# A helical minibinder against a bacterial peptidase M23 protein

The target is a bacterial peptidase M23 domain-containing protein.

Target sequence: MRRKLYLIGSFLFLSIVGFTQATKNFSQQKEGFTMTQSKISIAFPLRGEWFTETSPADRVPSHGTNHFGLRYAFDFIQKDRKGASHTGGAADYIFKGIPLDNYYCFGQSVFAPFDGEVISVKDNTLDGEMASWIHDQTTAIRHSLFFNPERDGFEAIAGNYVIIKQSEGIYAAFCHLQKESIAVTEGEFIQQDAYLGNVGHSGNSTEPHLHFQLMDSSTIELAKGLPFVFKAYEKYDGQSWIPVTNEIPAVGERIRFLD

Starting binder: MLFFLSDSDGNYDITPEEFVESVFEFFERIKLLYKQGKMSEEEVEEILSELEDALHDADSFNEKLDVFKKLFRKLLKK

Predicted starting complex, target first:
């Protein structure tokens, strides 16, 4: 059981190969989540312009598994106008590695999506100095074969993380956070839009990104993912930024939230 | 496996995408051998570390490809 849960690392490929898989899946009929089924509506946890790399709008489970609360999880990155997630050469991630500071989203702020209690904080995992395709893939393989929750802890996969409780049965998790950026402590009550920490590369992360999910338990091994919508954001339709309410972005959508 | 089948003629050009696909096949082989008990955890860690170090140290794509071919051949003999 536990070893099977870690084979999901392949859907975290946001490199050339991961993009090819996402593109193929996007061309199929949509099998993802529709907003008519969700009653949970939350504030957007990021500011400025973002790109939706993984979304339950396109398929469910969005990350290829229902384990660890992943069923409806999102991955968000930033891109420049050329579509690159970092400065430097497009192939450098595969063949050389990219310094983390070259990634547009690395170090960007993450905000609370609702009022709640901070249930769990882990801030012990290094981000590293570089993102490298071969290192990210071998990390994923090591975890898929050898991850043991009792020995390694969940932070070996999620990296640095925050879990916030809105109410019984509704928890938000923010994964792969930058080490030493988490600004909240366990037991603290926080308000919607409070600063939590920064996007990083810690744990089992292919490239810098925010991994975000809602789930019904703070005990990750037992958690089931919860469907939800974002109260408000804007999406780019190719000409204009269109305000939307109570929706979720699909894979490949450019979005922004200015507050 | 396109990369493996054509490595002996010396004239084969391989794209970055084809290299990436071959690395995924390499990983699938490791997973299979591990599940079959033909590789230990220590052997898996050693070959993954060798791959990372060799690709990090190699200066050109052809050098990276040569190192990878050697590791894949070693793996296929198990």
């Amino acid at each position: 059981m536990r070893r099977k849960l870690y084979l999901i690392g392949s859907f975290l490929f946001l490199s050339i190969v991961g993009f090819t898989q996402a593109t193929k899946n996007f061309s199929q009929q949509k099998e993802g989540f529709t907003m008519t089924q969700s009653k949970i509506s939350i504030a957007f946890p990021l500011r400025g312009e973002w790109f939706t790399e993984t979304s339950p709008a396109d398929r469910v489970p969005s990350h290829g598994t229902n384990h660890f609360g992943l069923r409806y999880a999102f991955d968000f990155i930033q891109k420049d106008r050329k579509g690159a997630s970092h400065t430097g050469g497009a192939a450098d991630y595969i063949f050389k590695g990219i310094p983390l500071d070259n990634y547009y989203c690395f170090g960007q702020s993450v905000f609370a999506p609702f009022d709640g209690e901070v249930i769990s904080v882990k801030d012990n995992t290094l981000d590293g100095e570089m993102a490298s395709w071969i290192h990210d893939q071998t990390t994923a393989i090591r975890h898929s074969l050898f991850f043991n929750p009792e020995r390694d802890g969940f932070e070996a996969i999620a990296g640095n993380y925050v879990i916030i409780k809105q109410s019984e049965g509704i928890y938000a998790a923010f994964c792969h956070l930058q080490k030493e950026s988490i600004a909240v402590t366990e037991g603290e009550f926080i308000q919607q839009d409070a600063y939590l920490g920064n996007v990083g590369h810690s744990g089992n992360s292919t490239e810098p990104h925010l991994h975000f999910q809602l789930m019904d338990s703070s005990t990750i091994e037992l958690a089931k993912g919860l469907p939800f919508v974002f109260k408000a954001y804007e999406k780019y339709d190719g000409q204009s930024w269109i305000p939307v309410t109570n929706e979720i972005p699909a894979v490949g959508e450019r979005i922004r939230f200015l507050d | 496996m396109l990369f493996f089948l054509s490595d002996s003629d010396g004239n084969y050009d391989i794209t970055p995408e084809e290299f990436v696909e071959s690395v995924f096949e390499f990983f699938e082989r490791i997973k299979l051998l591990y599940k079959q008990g033909k590789m230990s955890e220590e052997e898996v860690e050693e070959i993954l570390s060798e791959l990372e170090d060799a690709l990090h140290d190699a200066d050109s794509f052809n050098e990276k490809l040569d190192v990878f071919k050697k590791l894949f051949r070693k793996l296929l003999k198990k």

Every structure and outcome here is a computed prediction, and none is a laboratory measurement.

## Around the target's His135, Gln137 and Arg142

The first candidate puts tyrosine in place of the binder's Glu52 and valine in place of Phe61. On the target, Glu52 hydrogen-bonds to His135 and Thr138 and forms a salt bridge with Arg142, while Phe61 rests on Phe95. The candidate underperforms badly in silico, with no reliable binding arrangement. Losing the charge pair is a plausible cause, though the smaller valine may contribute.

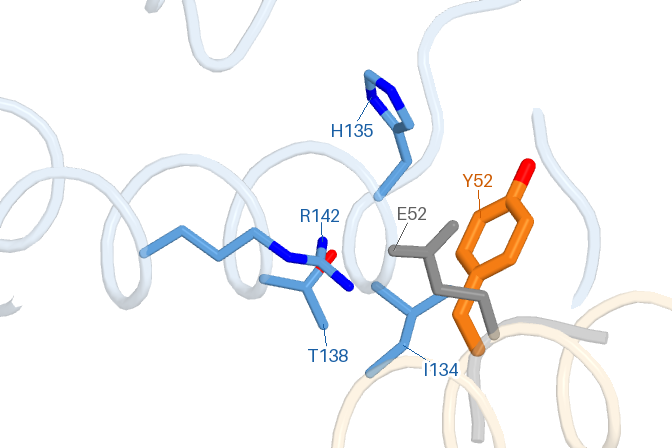
Tyrosine in place of Glu52 near Ile134, His135, Thr138 and Arg142, with the old side chain gray, the new one orange and target residues blue. In every panel, a dashed line is a polar contact in that particular model; the discussion ignores those that don't recur across predictions.

The binder's first helix takes tyrosine in place of Phe24, arginine in place of Phe27 and phenylalanine in place of Lys31. Phe24 touches the target's Phe13, Trp133 and Gln137; Phe27 touches Gln137, Thr138 and Ile141; Lys31 lies along Ile141 and Leu145. The set is predicted to impair binding, and the binder shifts. Tyr24 keeps only Trp133, Arg27 hydrogen-bonds to Gln137 but leaves Thr138, and Phe31 adds Ser144. The new hydrogen bond may not repay the lost aromatic packing.

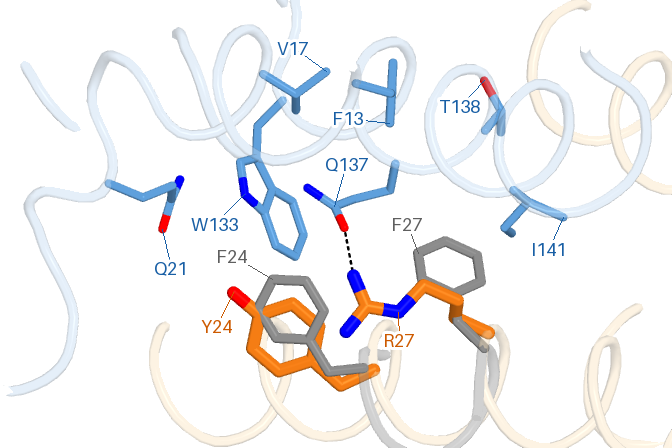
Arginine in place of Phe27 and tyrosine in place of Phe24, near the target's Phe13, Trp133, Gln137 and Ile141.

Next come alanine in place of Leu48, which lies against the target's Thr138 and Arg142, and arginine in place of Glu52, Arg142's salt-bridge partner. Predicted binding falls sharply, and no placement is trustworthy. Alanine probably leaves a gap, while arginine would face a like charge.

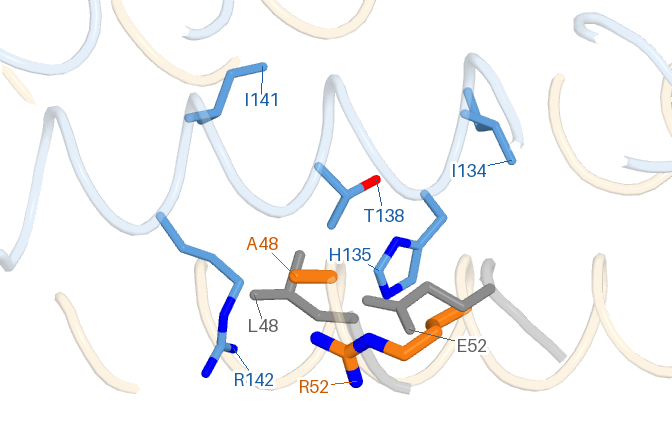
Arginine in place of Glu52 and alanine in place of Leu48, near the target's His135, Thr138 and Arg142.

## The target's Phe146, Ile134 and Trp133

This candidate carries tyrosine in place of Phe19, phenylalanine in place of Tyr34 and proline in place of Val44. The old residues touch the target's Phe95, Leu145 and Phe146, and Phe146, respectively. It underperforms the current lead, still the starting design, by a wide margin in silico and has no dependable pose. Proline is a natural suspect because it disrupts a helix's backbone hydrogen bonds.

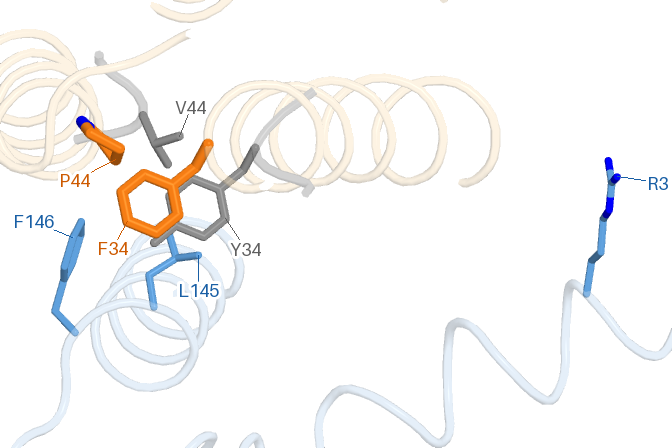
Phenylalanine in place of Tyr34 and proline in place of Val44, near the target's Leu145 and Phe146.

The binder receives methionine in place of Tyr34, leucine in place of Glu52 and glutamine in place of Leu55. Tyr34 covers the target's Leu145 and Phe146, Glu52 bonds to His135, Thr138 and Arg142, and Leu55 meets Ile134. Modelled binding is much poorer, with the docking left uncertain. The edits may mismatch both surfaces, offering a hydrocarbon to polar partners and an amide to isoleucine.

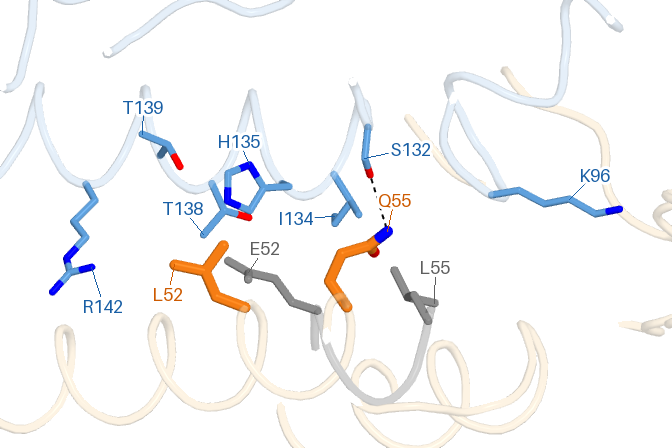
Leucine in place of Glu52 and glutamine in place of Leu55, near the target's Ile134, His135, Thr138 and Arg142.

Here the edits are phenylalanine in place of Val20, leucine in place of Val23 and methionine in place of Phe24. All three old residues touch the target's Trp133; Val20 also meets Ile94, and Phe24 meets Phe13 and Gln137. The candidate outperforms the starting design in silico and becomes the current lead. Phe20 and Leu23 both extend to Phe95, while Met24 retains only Trp133. Elsewhere, Leu48 gains the target's Ile141, Leu55 gains Phe95 and His56 hydrogen-bonds to the Lys96 backbone, though Leu51 and Phe61 lose their packing. Fuller coverage of the hydrophobic patch may explain the combined gain.

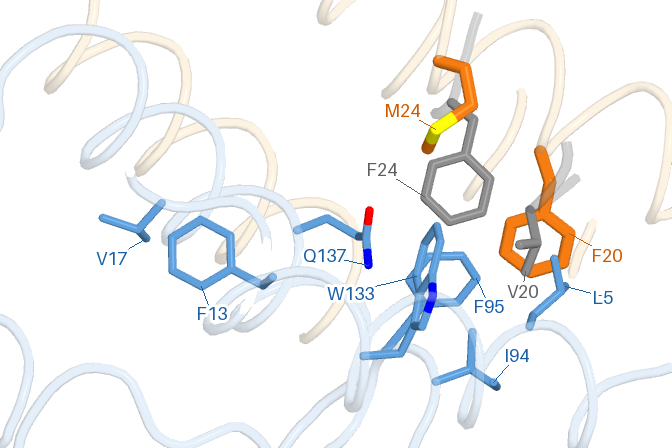
Phenylalanine in place of Val20 and methionine in place of Phe24, near the target's Ile94, Phe95 and Trp133.

The current lead now takes isoleucine in place of Leu23, which spans the target's Phe95 and Trp133, and phenylalanine in place of Leu51, which only grazes Ile134. Together they are predicted to impair binding. Phe51 settles against Ile134 and Thr138, but the binder moves, Ile23 and Leu55 lose Phe95, and His56 loses its backbone hydrogen bond. Either isoleucine's different branching or the bulky ring could drive the shift.

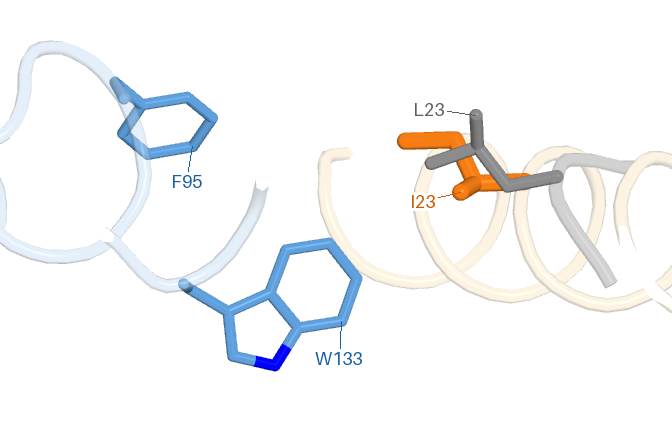
Isoleucine in place of Leu23, beside the target's Phe95 and Trp133.

## The target's Thr138 and its neighbours

The binder's second helix gets methionine in place of Leu48, aspartate in place of Glu52 and glutamate in place of Leu55. Leu48 touches the target's Thr138, Ile141 and Arg142; Glu52 bonds to His135, Thr138 and Arg142; Leu55 bridges Phe95 and Ile134. In silico, this candidate underperforms heavily. Met48 keeps the same partners, Asp52 keeps the polar bonds with less packing, and Glu55 hydrogen-bonds to Ser132. However, the binder shifts, and positions 20, 23 and 55 all lose Phe95. Polar bonds alone seem insufficient.

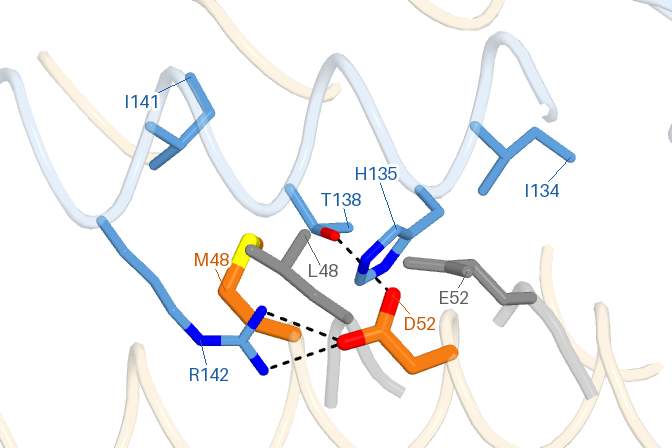
Aspartate in place of Glu52 and methionine in place of Leu48, near the target's His135, Thr138, Ile141 and Arg142.

Tyrosine goes in place of both Phe20, which sits among the target's Ile94, Phe95 and Trp133, and Glu52, the partner of His135, Thr138 and Arg142. The pair is predicted to impair binding severely, leaving no credible complex. A hydroxyl may be awkward in the hydrophobic patch, but the missing carboxylate could suffice.

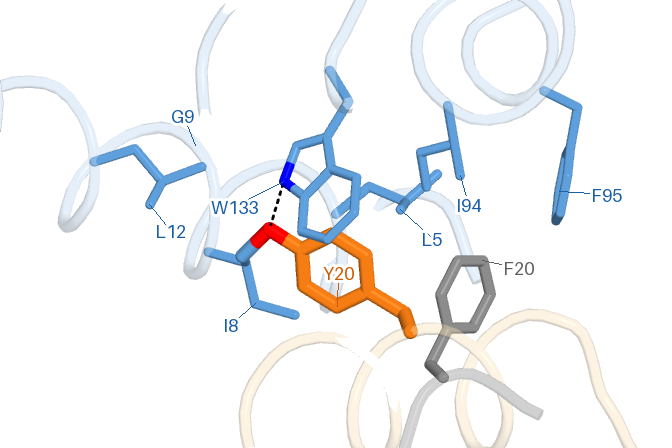
Tyrosine in place of Phe20, near the target's Ile94, Phe95 and Trp133.

Another candidate has arginine in place of Glu17, which touches the target's Met1, and alanine in place of Glu52, with its hydrogen bonds and salt bridge. It falls far below the current lead in silico, and its position is unresolved. Alanine adds no bulk, so missing polar bonds are a likelier explanation at position 52 than crowding.

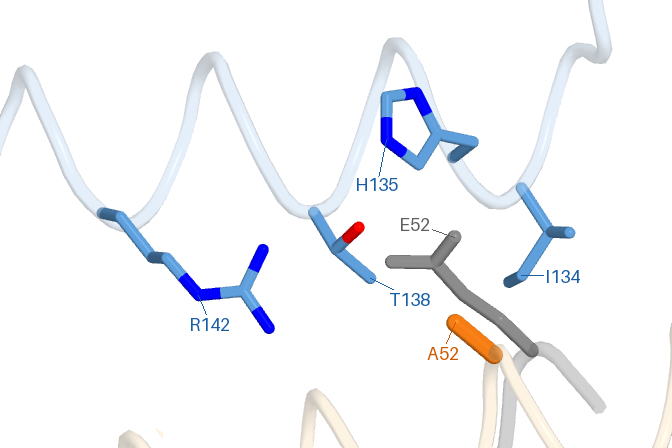
Alanine in place of Glu52, near the target's His135, Thr138 and Arg142.

## The target's Ile94–Lys96 segment and the adjoining helix

The edits are alanine in place of Leu48, phenylalanine in place of Leu55 and tyrosine in place of Lys64. Leu48 contacts the target's Thr138, Ile141 and Arg142, Leu55 contacts Phe95 and Ile134, and Lys64 contacts Phe95. Computed binding suffers greatly, with no settled pose. The new rings may crowd Phe95 while alanine underfills its site.

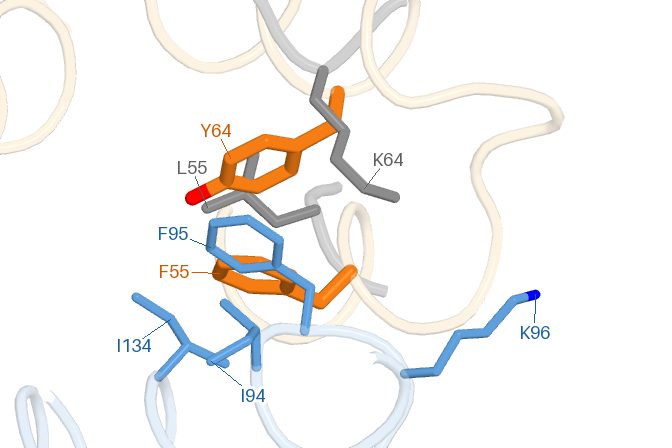
Phenylalanine in place of Leu55 and tyrosine in place of Lys64, laid onto the current lead's pose near the target's Phe95, Lys96 and Ile134.

This candidate combines isoleucine in place of Phe20, arginine in place of His56 and tyrosine in place of Phe72. Phe20 touches the target's Ile94, Phe95 and Trp133, His56 bonds to the Lys96 backbone, and Phe72 has no lasting target contact. Predicted binding is essentially unchanged, and the current lead stays. Ile20 keeps only Trp133, Arg56 merely brushes Phe95 and Lys96, and Tyr72 remains uninvolved. Phe27 gains the target's Ile134, but the contacts do not clearly explain why the losses are tolerated.

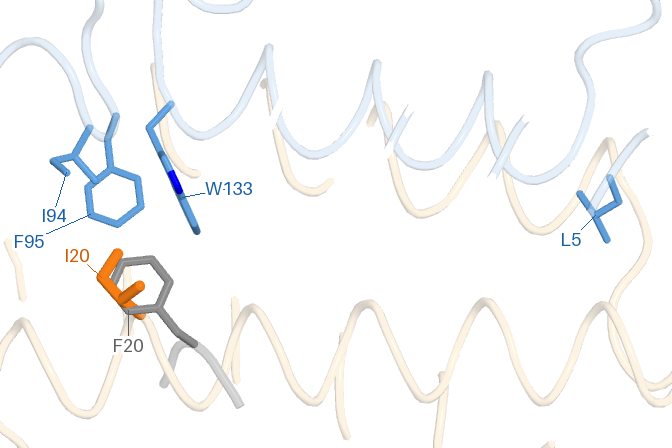
Isoleucine in place of Phe20, near the target's Ile94, Phe95 and Trp133.

Next are glutamine in place of Leu23, serine in place of Leu48 and aspartate in place of Glu52. On the target, Leu23 covers Phe95 and Trp133, while Leu48 and Glu52 both engage Thr138 and Arg142. The candidate underperforms drastically in silico and finds no convincing placement. The acid survives, but making both leucines polar probably removes too much hydrophobic packing.

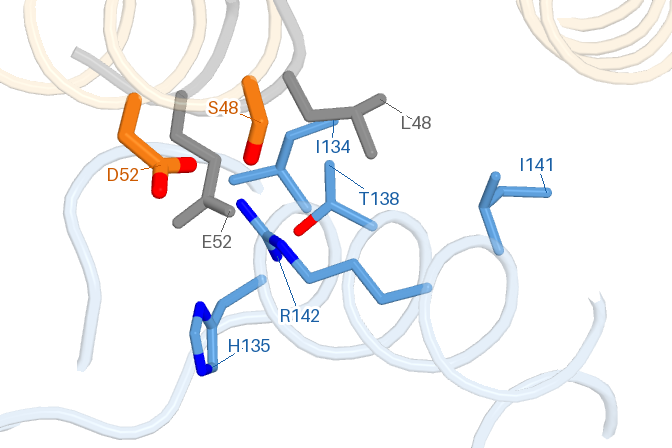
Aspartate in place of Glu52 and serine in place of Leu48, laid onto the current lead's pose near the target's Thr138, Ile141 and Arg142.

The binder takes threonine in place of Glu17, leucine in place of Phe20 and aspartate in place of Glu41. Glu17 touches the target's Met1, Phe20 occupies the Ile94, Phe95 and Trp133 patch, and Glu41 meets Phe146 and pairs with Arg151. A large loss of binding is predicted. Thr17 leaves Met1, Leu20 and Leu23 lose Phe95, Asp41 loses the salt bridge, and Lys31 and Leu48 lose Ile141. Since the Ile20 candidate held level without touching Phe95 from that position, the wider loosening may matter more.

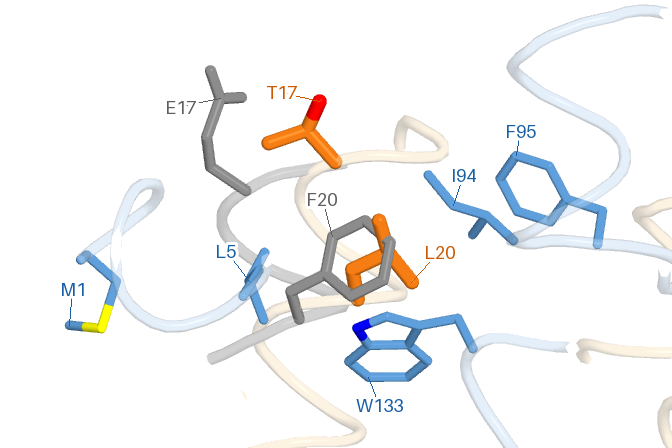
Leucine in place of Phe20 and threonine in place of Glu17, near the target's Met1, Ile94, Phe95 and Trp133.

Here methionine stands in place of Phe19, alanine in place of Phe20 and glutamine in place of Leu51. Both rings touch the target's Phe95, Phe20 also meets Ile94 and Trp133, and Leu51 skims Ile134. The result underperforms by a long way in silico. Met19 adds Ile94, while Ala20 touches only Leu5 and Trp133. Gln51 hydrogen-bonds to Thr138 as Glu52 loses that bond, and His56 releases Lys96. Glutamine may be competing with Glu52, and alanine may be too small.

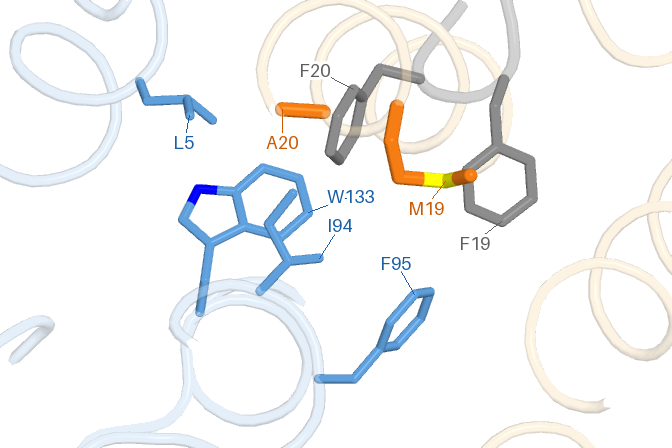
Alanine in place of Phe20 and methionine in place of Phe19, near the target's Leu5, Ile94, Phe95 and Trp133.

## The target's Lys96, Arg142 and Arg151

This candidate has arginine in place of Lys31 and glycine in place of both Leu48 and Asp59. Lys31 lies on the target's Ile141 and Leu145, Leu48 on Thr138, Ile141 and Arg142, and Asp59 forms a salt bridge with Lys96. The edits are predicted to impair binding greatly, and no reliable pose emerges. The glycines remove packing and a charge pair, and Gly48 may also destabilize its helix.

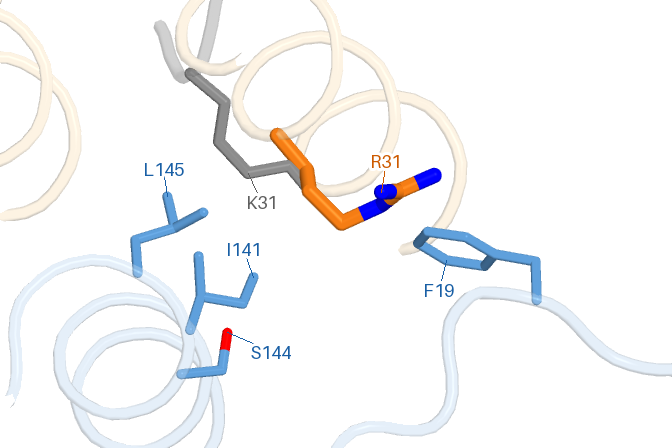
Arginine in place of Lys31, near the target's Ile141, Ser144 and Leu145.

The next edits are alanine in place of Phe20, leucine in place of Glu45 and lysine in place of Glu52. Phe20 covers the target's Ile94, Phe95 and Trp133, and both glutamates form salt bridges with Arg142. In silico the candidate underperforms severely, with its docking undetermined. Arg142 loses its acidic partners and would face a positive lysine, a likely penalty on top of the missing ring.

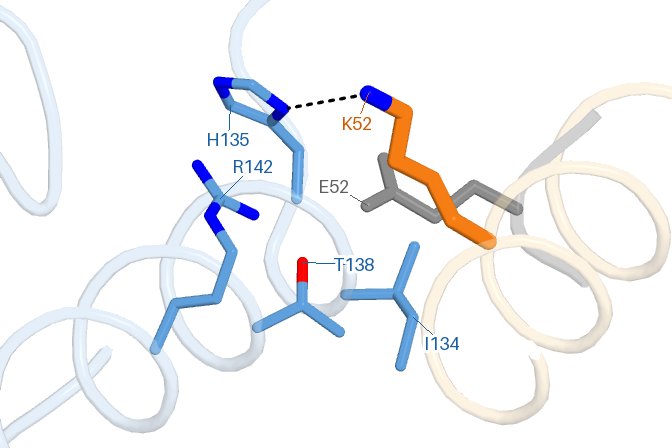
Lysine in place of Glu52, near the target's His135, Thr138 and Arg142.

Arginine goes in place of both Glu41 and His56. Glu41 touches the target's Phe146 and pairs with Arg151, while His56 rests on Lys96 and hydrogen-bonds to its backbone. The pair is predicted to improve binding and is carried forward. Arg41 keeps Phe146 but brings a like charge close to Arg151, and Arg56 lies against Lys96 without the hydrogen bond. The binder's Glu45 gains Phe146. These contacts do not readily explain the gain, and neither edit can be credited alone.

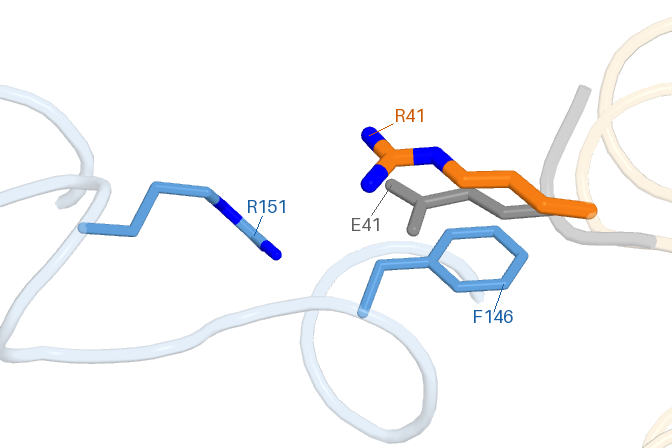
Arginine in place of Glu41, beside the target's Phe146 and Arg151.

## What the target wants from a binder

The best design overall carries Phe20, Leu23, Met24, Arg41 and Arg56. It outperforms the start in silico, and its interface is confidently predicted.

Final binder: MLFFLSDSDGNYDITPEEFFESLMEFFERIKLLYKQGKMSREEVEEILSELEDALRDADSFNEKLDVFKKLFRKLLKK

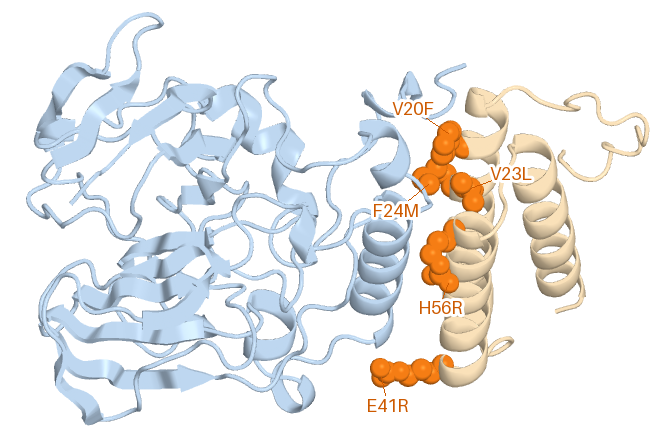
The final complex, with the target pale blue, the binder pale orange and side chains that differ from the start as orange spheres.

The predictions favor hydrophobic side chains at binder positions 19, 20, 23, 24 and 55, covering the target's Ile94, Phe95, Trp133 and Ile134. Phenylalanine at 20 with leucine at 23 serves well, although isoleucine at 20 is tolerated in one combination. Further along, Phe27, Lys31, Tyr34, Val44 and Leu48 cover the target helix from Gln137 to Phe146.

They also favor a polar cluster, with the binder's Glu52 bonding to the target's His135, Thr138 and Arg142, and Glu45 and Ser49 also holding Arg142. Every candidate that alters Glu52 or Leu48 fares far worse in silico, though always alongside other edits. The periphery looks more forgiving, since arginines at 41 and 56 are favored together despite nearby positive charges.

The predictions argue against removing or reversing the charge at 52, shrinking Leu48, making the hydrophobic contact residues polar, and placing proline or glycine within the second helix.